# Designing a minibinder for a phage head closure protein

The target is a phage head closure protein from Aeromonas.

Target sequence: MECSPDSWGLLMDRGRLNRRVTFTEQVQGTNDWGEPIEIWTPIIENVPANIRAVTGREGITNGVVLTEQTITIVCDFSPLIKNKHFVSIDDETWRISLVSPDDKYPHCFMNITAKMES

Starting binder, 80 residues: SEAARAFARALRSDRRELESLRGQPISPQEYATYERMLIFWEYMLEQIEDAPDGMLELRPYAREVREIIEMARELLRENQ

The predicted pose of the binder on its target:
């Protein structure tokens, strides 16, 4: 499948990317005093994305939200986004657990499964 | 899983496409298309091979991914 902007179906599906996410990595750095700290470094900021909660999680019982909440993120393919990275959404951090091709546009969009970082 | 099925469909489709092009000249636009395909599968192989636990369901496909990569490299090399 071509990633041409002239493809009507691709253009319409890109319109569904109505959220904005930031992909980050955690790197070890130092502060001004030489002390080791963990730094959240952006890789790509404000990426257009579609976000869906994964339904059917077996751990949600009696309205209690379990720490294993999972989302699926769809965005344009970028080789800079790795399965070891994180996603920041509305000031919440999610750990990427799976990257995969989009079913409809496998070279153009990517699907990212992420779990809430706790 | 749905992700693994989408992966397998992409893999089969791309393999079939590359097989159909073997030994044939391609246009400059087609060349760019298969460069993108190569970058994509090299990226996926990296994720599968360097992955934490989440990518484990895709590891059985690593051999087929390597085969696709070699087929794409050969196609591009032959049209350079």
């Amino acid at each position: 499948m071509e990633c041409s902007p002239d493809s009507w179906g691709l253009l319409m599906d890109r319109g569904r990317l109505n959220r904005r996410v930031t992909f980050t990595e955690q790197v070890q750095g130092t502060n001004d005093w030489g002390e080791p700290i963990e730094i959240w470094t952006p890789i790509i900021e404000n990426v257009p994305a579609n976000i869906r909660a994964v339904t059917g999680r077996e751990g949600i019982t009696n309205g209690v939200v379990l720490t294993e909440q999972t989302i699926t993120i769809v965005c344009d393919f970028s080789p800079l986004i790795k399965n070891k990275h994180f996603v920041s959404i509305d000031d919440e951090t999610w750990r990427i657990s799976l990257v995969s091709p989009d079913d409809k546009y496998p070279h153009c969009f990517m699907n990212i499964t992420a779990k809430m970082e706790s | 899983s749905e992700a693994a099925r989408a992966f397998a469909r992409a893999l089969r489709s791309d393999r079939r496409e590359l097989e159909s092009l073997r030994g044939q000249p391609i246009s400059p636009q087609e060349y760019a298309t298969y460069e993108r395909m190569l970058i994509f599968w090299e990226y996926m192989l990296e994720q599968i091979e360097d992955a934490p636990d989440g990518m484990l369901e895709l590891r059985p496909y690593a051999r087929e991914v390597r085969e696709i990569i070699e087929m794409a490299r050969e196609l591009l090399r032959e049209n350079q």

The target's site combines strand residues, including hydrophobic L98, V99, P101 and M110, with loops carrying F77, K82, N83, D103, P106 and H107. The helical binder meets it mainly through helices 1 and 2.

All structures and binding changes here come from a computational model judging predicted interfaces, and none is measured. Each variant is compared with the parent sequence, the best design so far.

## The central aromatics and their neighbors

Is the predicted effect of F40L with D50H on affinity positive, negative or null?

Result: Strongly negative. Binder F40 nestles among target F77, P101, P106 and H107, while binder D50 has no steady partner. The variant cannot be placed reliably. Leucine may underfill the ring's space, but either swap could be responsible.

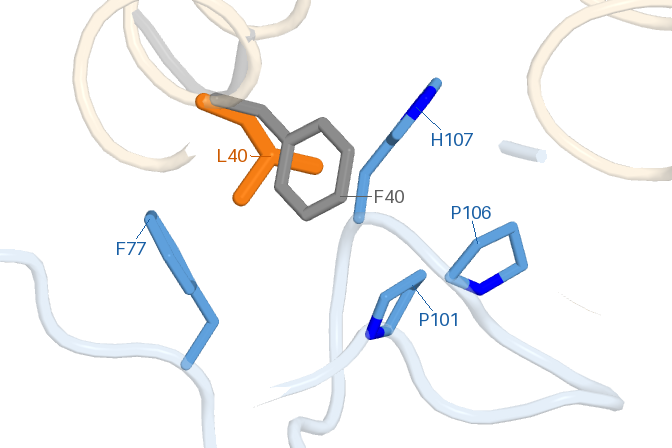
F40L overlaid on the parent's pose, with the old side chain gray, the new orange, and target F77, P101, P106 and H107 blue. The close-ups each come from a single predicted structure, whose polar contacts are dashed; the discussion ignores those that don't recur across predictions.

Are Y43W and Q47N likely to strengthen binding?

Result: No, they are probably neutral, and neither is kept. Tryptophan preserves tyrosine's hydrogen bond to the target's I81 backbone, and the shorter asparagine still bonds to target N83. Similar chemistry apparently does similar work.

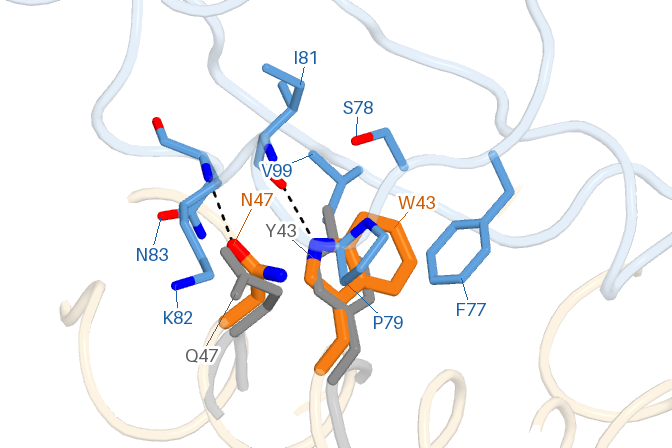
Y43W and Q47N beside target F77, I81, K82 and N83.

How should W41Q with Q47N rank against the parent sequence?

Result: Far below it in predicted binding, with no dependable placement. Since Q47N is tolerated above, suspicion falls on W41Q. The tryptophan only grazes target H107, so it may instead support the binder's fold.

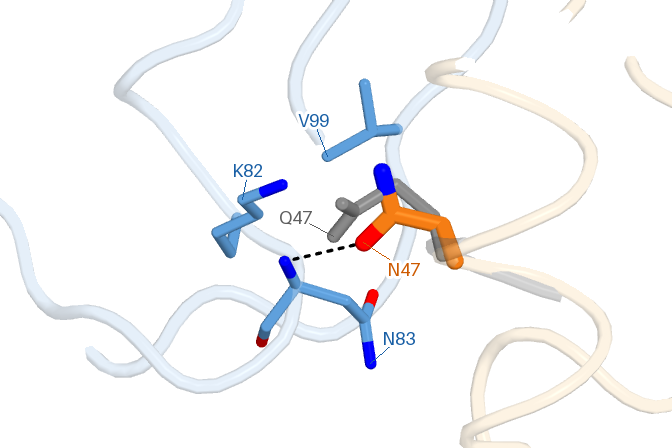
Q47N beside target K82, N83 and V99.

Plainly, do D14I and G54S help or harm predicted binding?

Result: They harm it greatly, leaving the complex uncertain. Isoleucine cannot reproduce the aspartate's hydrogen bond to target H107, and serine adds bulk where glycine skims target S97 and L98. Either could matter.

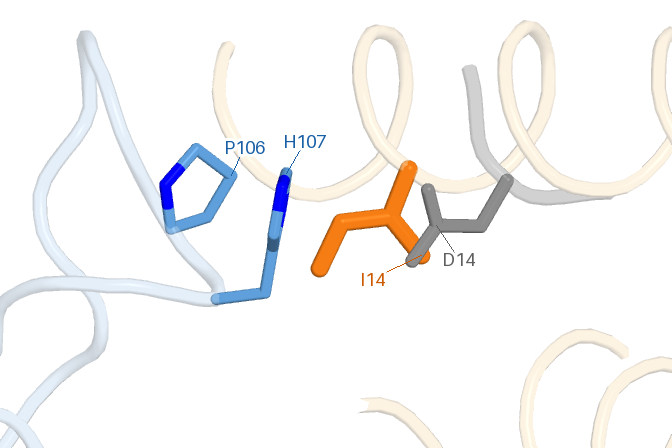
D14I beside target P106 and H107.

What's the verdict on F7D with Y43W?

Result: Unfavorable, with much weaker predicted binding and no settled pose. Y43W is tolerated earlier, so the likelier cause is a charge replacing the phenylalanine that covers target P101.

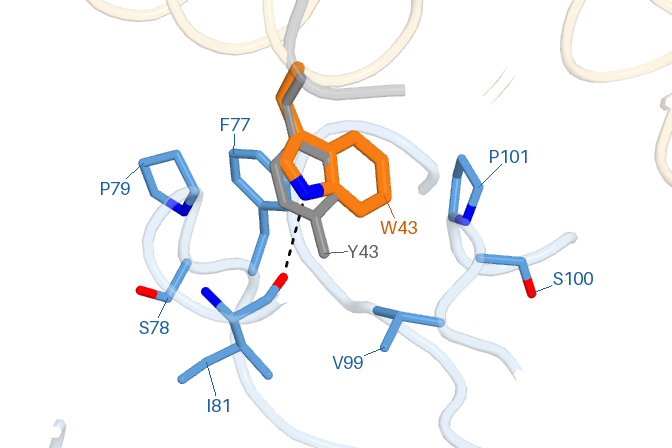
Y43W beside target F77, P79, I81 and V99.

## Helix 1 and the adjoining face of helix 2

Is A6I with E17R worth pursuing?

Result: Yes, it is predicted to bind better and becomes the parent sequence. Isoleucine retains alanine's contact with target D103, while arginine brushes target M1 and H107 where glutamate has no steady partner. Added bulk or the reversed charge might help.

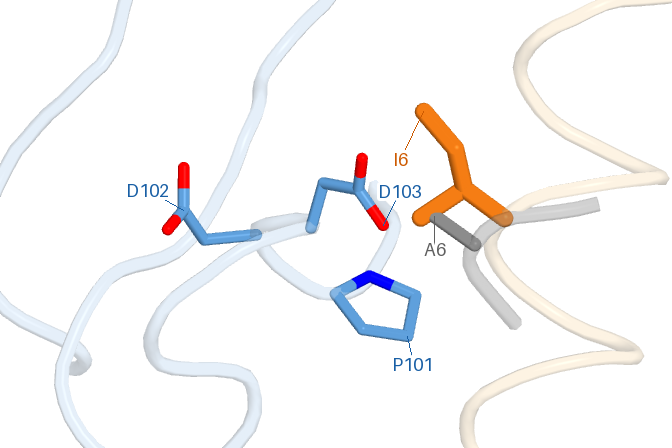
A6I beside target P101, D102 and D103.

Is the expected effect of A3V with R36L positive, negative or null?

Result: Positive, and both swaps join the parent sequence. Valine rests against target L98, which alanine hardly reaches. Position 36 keeps target H107 and trades C3 for F77. Both swaps plausibly improve hydrophobic fit, though neither is tested alone.

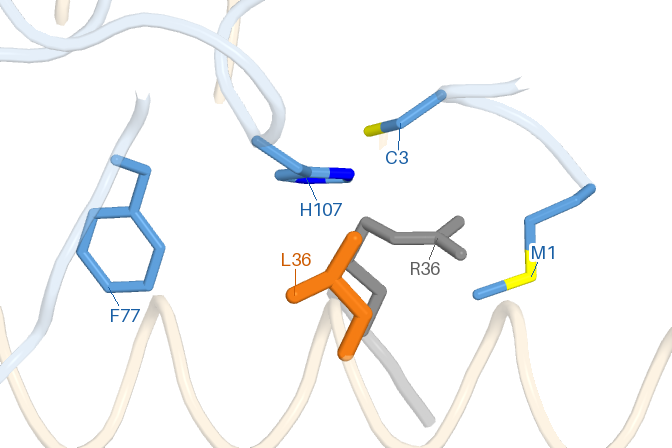
R36L beside target M1, C3, F77 and H107.

Are A10P and Q47A likely to strengthen binding?

Result: No, they probably weaken it severely, and no reliable complex emerges. Proline may distort helix 1 where it meets target P101 and P106, while alanine lacks the amide that glutamine offers target N83.

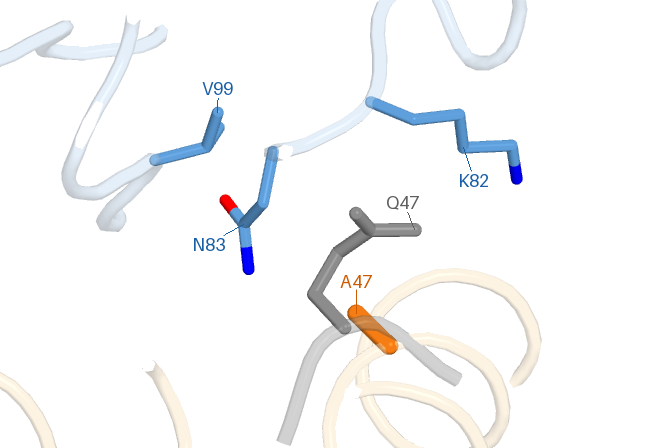
Q47A beside target K82, N83 and V99.

How should A10V with F40Y rank against the parent sequence?

Result: About level in predicted binding, so the parent stays. Tyrosine keeps phenylalanine's partners, suggesting that either ring can fit. Valine retains alanine's contact with target P106 but loses P101.

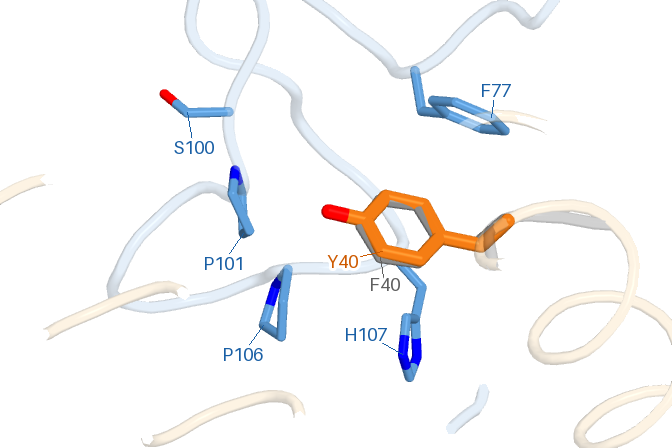
F40Y beside target F77, S100, P101, P106 and H107.

Do F40Y and E46D help or harm predicted binding?

Result: They harm it badly. Tyrosine loses target P101 this time, while aspartate preserves glutamate's salt bridge to target K82. The earlier tolerance of F40Y points toward E46D or the combination, but the contacts hardly explain so large a drop.

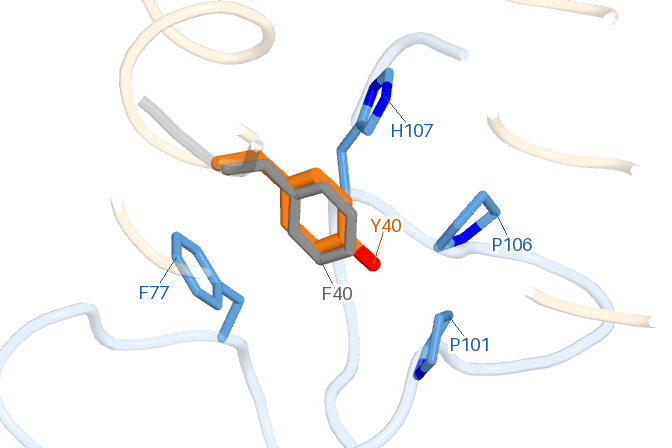
F40Y beside target F77, P106 and H107.

What's the verdict on F7K with D50H?

Result: Very unfavorable for predicted binding, with the placement unresolved. Lysine, like aspartate, may suit the nonpolar ring of target P101 poorly. However, D50H also appears in an earlier failure, so blame remains open.

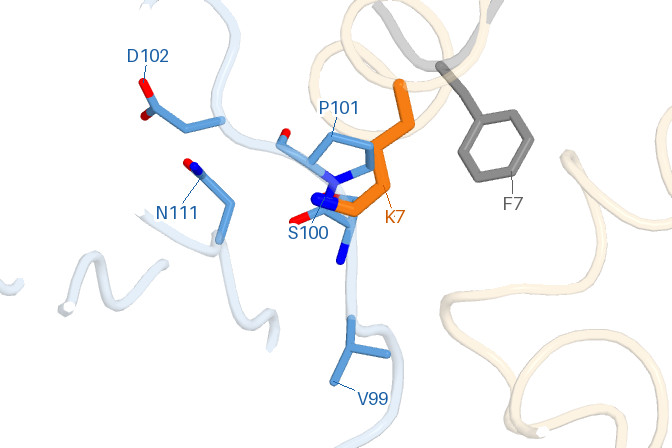
F7K overlaid on the parent's pose, near target S100, P101 and D102.

## Along the target's loops

Is I39F with P52D worth pursuing?

Result: No, it is predicted to bind far worse. Phenylalanine engages target F77 and P79 more fully than isoleucine, but aspartate gives up proline's contact with target N83. Binder L36, Y43 and Q47 also lose some packing, suggesting a wider disturbance.

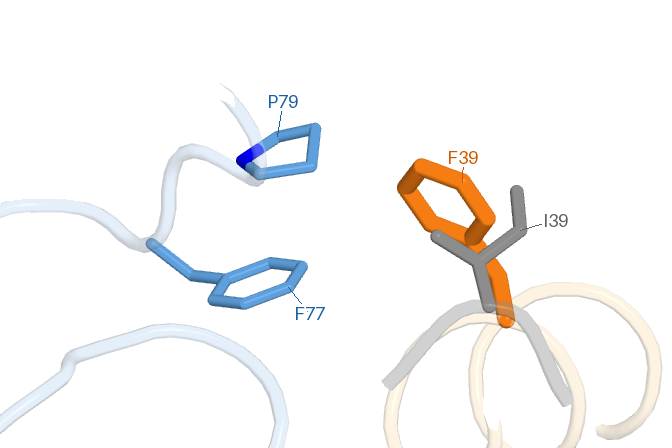
I39F beside target F77 and P79.

Is the computed effect of A10V with Q47N positive, negative or null?

Result: Essentially null, so neither is kept. Valine again touches target P106 without P101. Asparagine loses part of glutamine's hydrogen bonding but holds the target's N83 backbone, which may suffice.

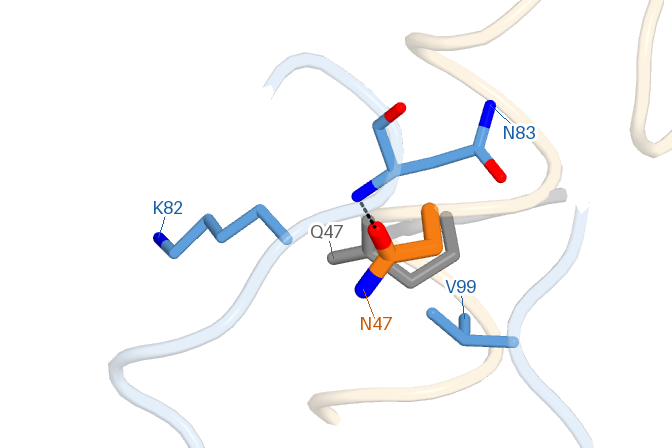
Q47N beside target K82, N83 and V99.

Are D14E and E46F likely to strengthen binding?

Result: No, they probably weaken it sharply, and the pose becomes uncertain. Phenylalanine cannot form the salt bridge to target K82, and the longer acid at binder position 14 may misalign the hydrogen bond to target H107.

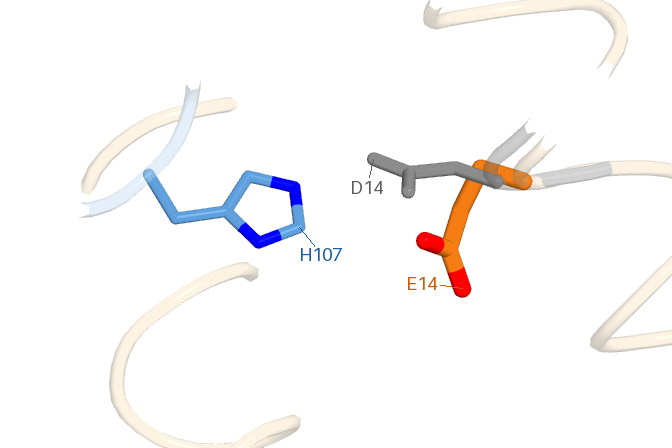
D14E overlaid on the parent's pose, near target H107.

How should F7V with I39T rank against the parent sequence?

Result: Roughly level in the prediction, so the parent stands. Valine only skims target P101, but binder I6 now reaches it, perhaps compensating. Threonine meets target P79 more closely than isoleucine does. An aromatic ring at position 7 seems dispensable.

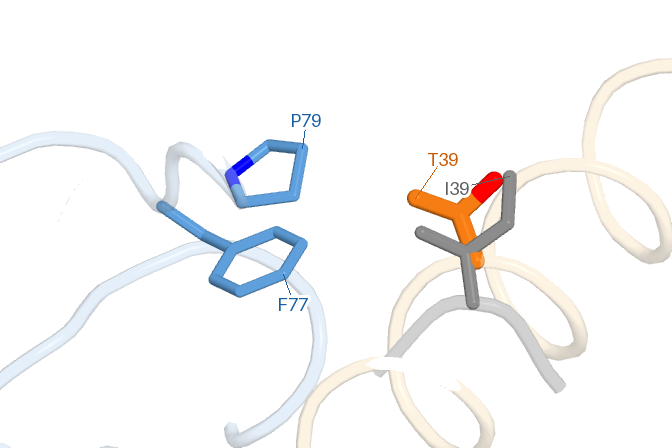
I39T beside target F77 and P79.

## The target's strand and its borders

Do I39L and L58V help or harm predicted binding?

Result: Neither, really, and they are set aside. Leucine firms up a faint contact with target F77, while valine loses a marginal reach to target L98 and V99. Both positions appear peripheral.

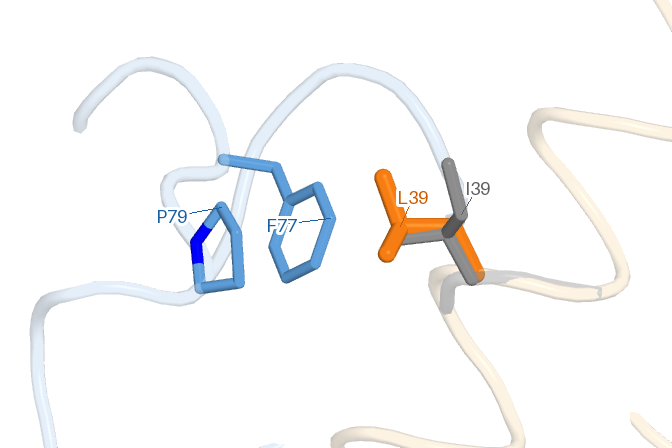
I39L beside target F77 and P79.

What's the verdict on V3I with D50Q?

Result: Unfavorable, with far weaker expected binding and no trustworthy placement. Isoleucine could crowd target L98 where valine fits. Alternatively, binder D50 may matter despite lacking a steady target contact.

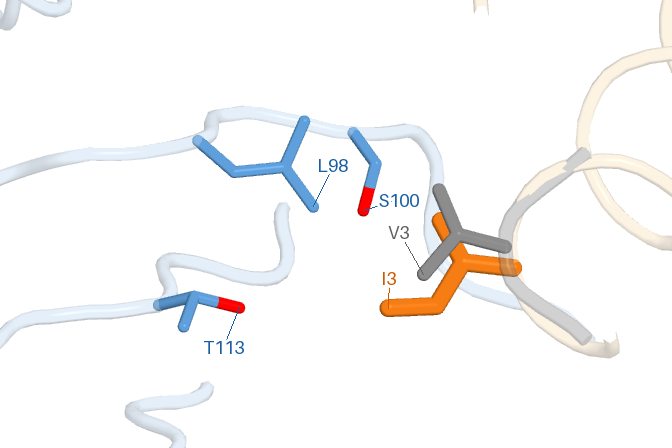
V3I overlaid on the parent's pose, near target L98, S100 and T113.

Is D50H with M55L worth pursuing?

Result: No, its modelled binding is much worse and its pose unresolved. Branched leucine may fit target L98 and V99 less well than flexible methionine, though the loss of binder D50 again confounds the comparison.

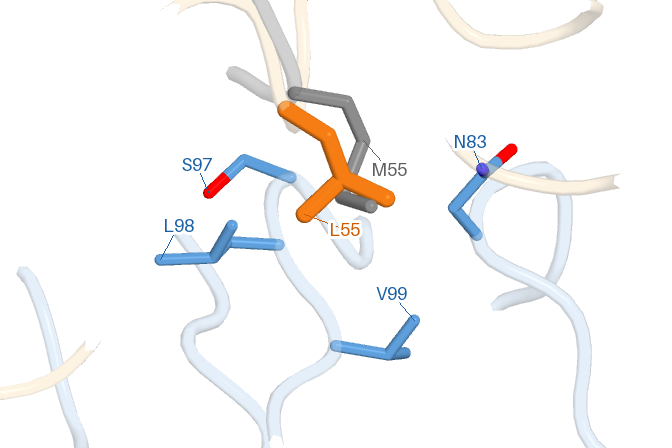
M55L overlaid on the parent's pose, near target N83, L98 and V99.

Is the predicted effect of Q47V with D50V positive, negative or null?

Result: Strongly negative, with no reliable complex. Valine has no side-chain amide to offer target N83, and two beta-branched residues could also destabilize helix 2.

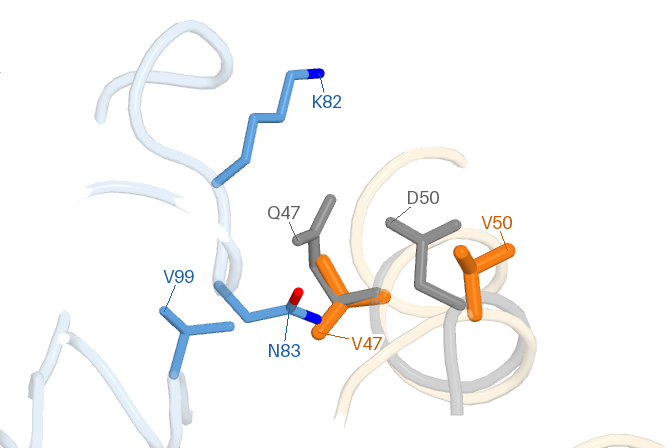
Q47V and D50V overlaid on the parent's pose, near target K82, N83 and V99.

## The whole interface

The best design carries A3V, A6I, E17R and R36L. It is predicted to bind better than the start, through a confidently modelled interface in which binder R17 forms a salt bridge with target E2.

Final sequence: SEVARIFARALRSDRRRLESLRGQPISPQEYATYELMLIFWEYMLEQIEDAPDGMLELRPYAREVREIIEMARELLRENQ

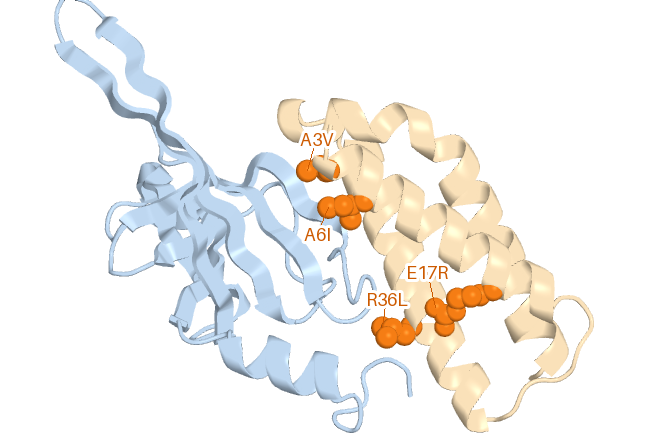
The final complex, with the target pale blue, the binder pale orange and side chains changed from the start as orange spheres.

The predictions favor aromatic rings at binder positions 40 and 43, around target F77, with hydrophobic support at 3, 6, 7, 36 and 55. They also favor polar partners for the target's loops: an amide at 47 for N83, glutamate at 46 for K82, aspartate at 14 for H107, and arginines at 9 and 17 for D103 and E2.

They argue against a charge at binder position 7, proline at 10, and replacing binder W41, D50 or P52, although each warning rests on paired swaps. Every variant lacking D50 fares far worse, a pattern that target contacts do not explain.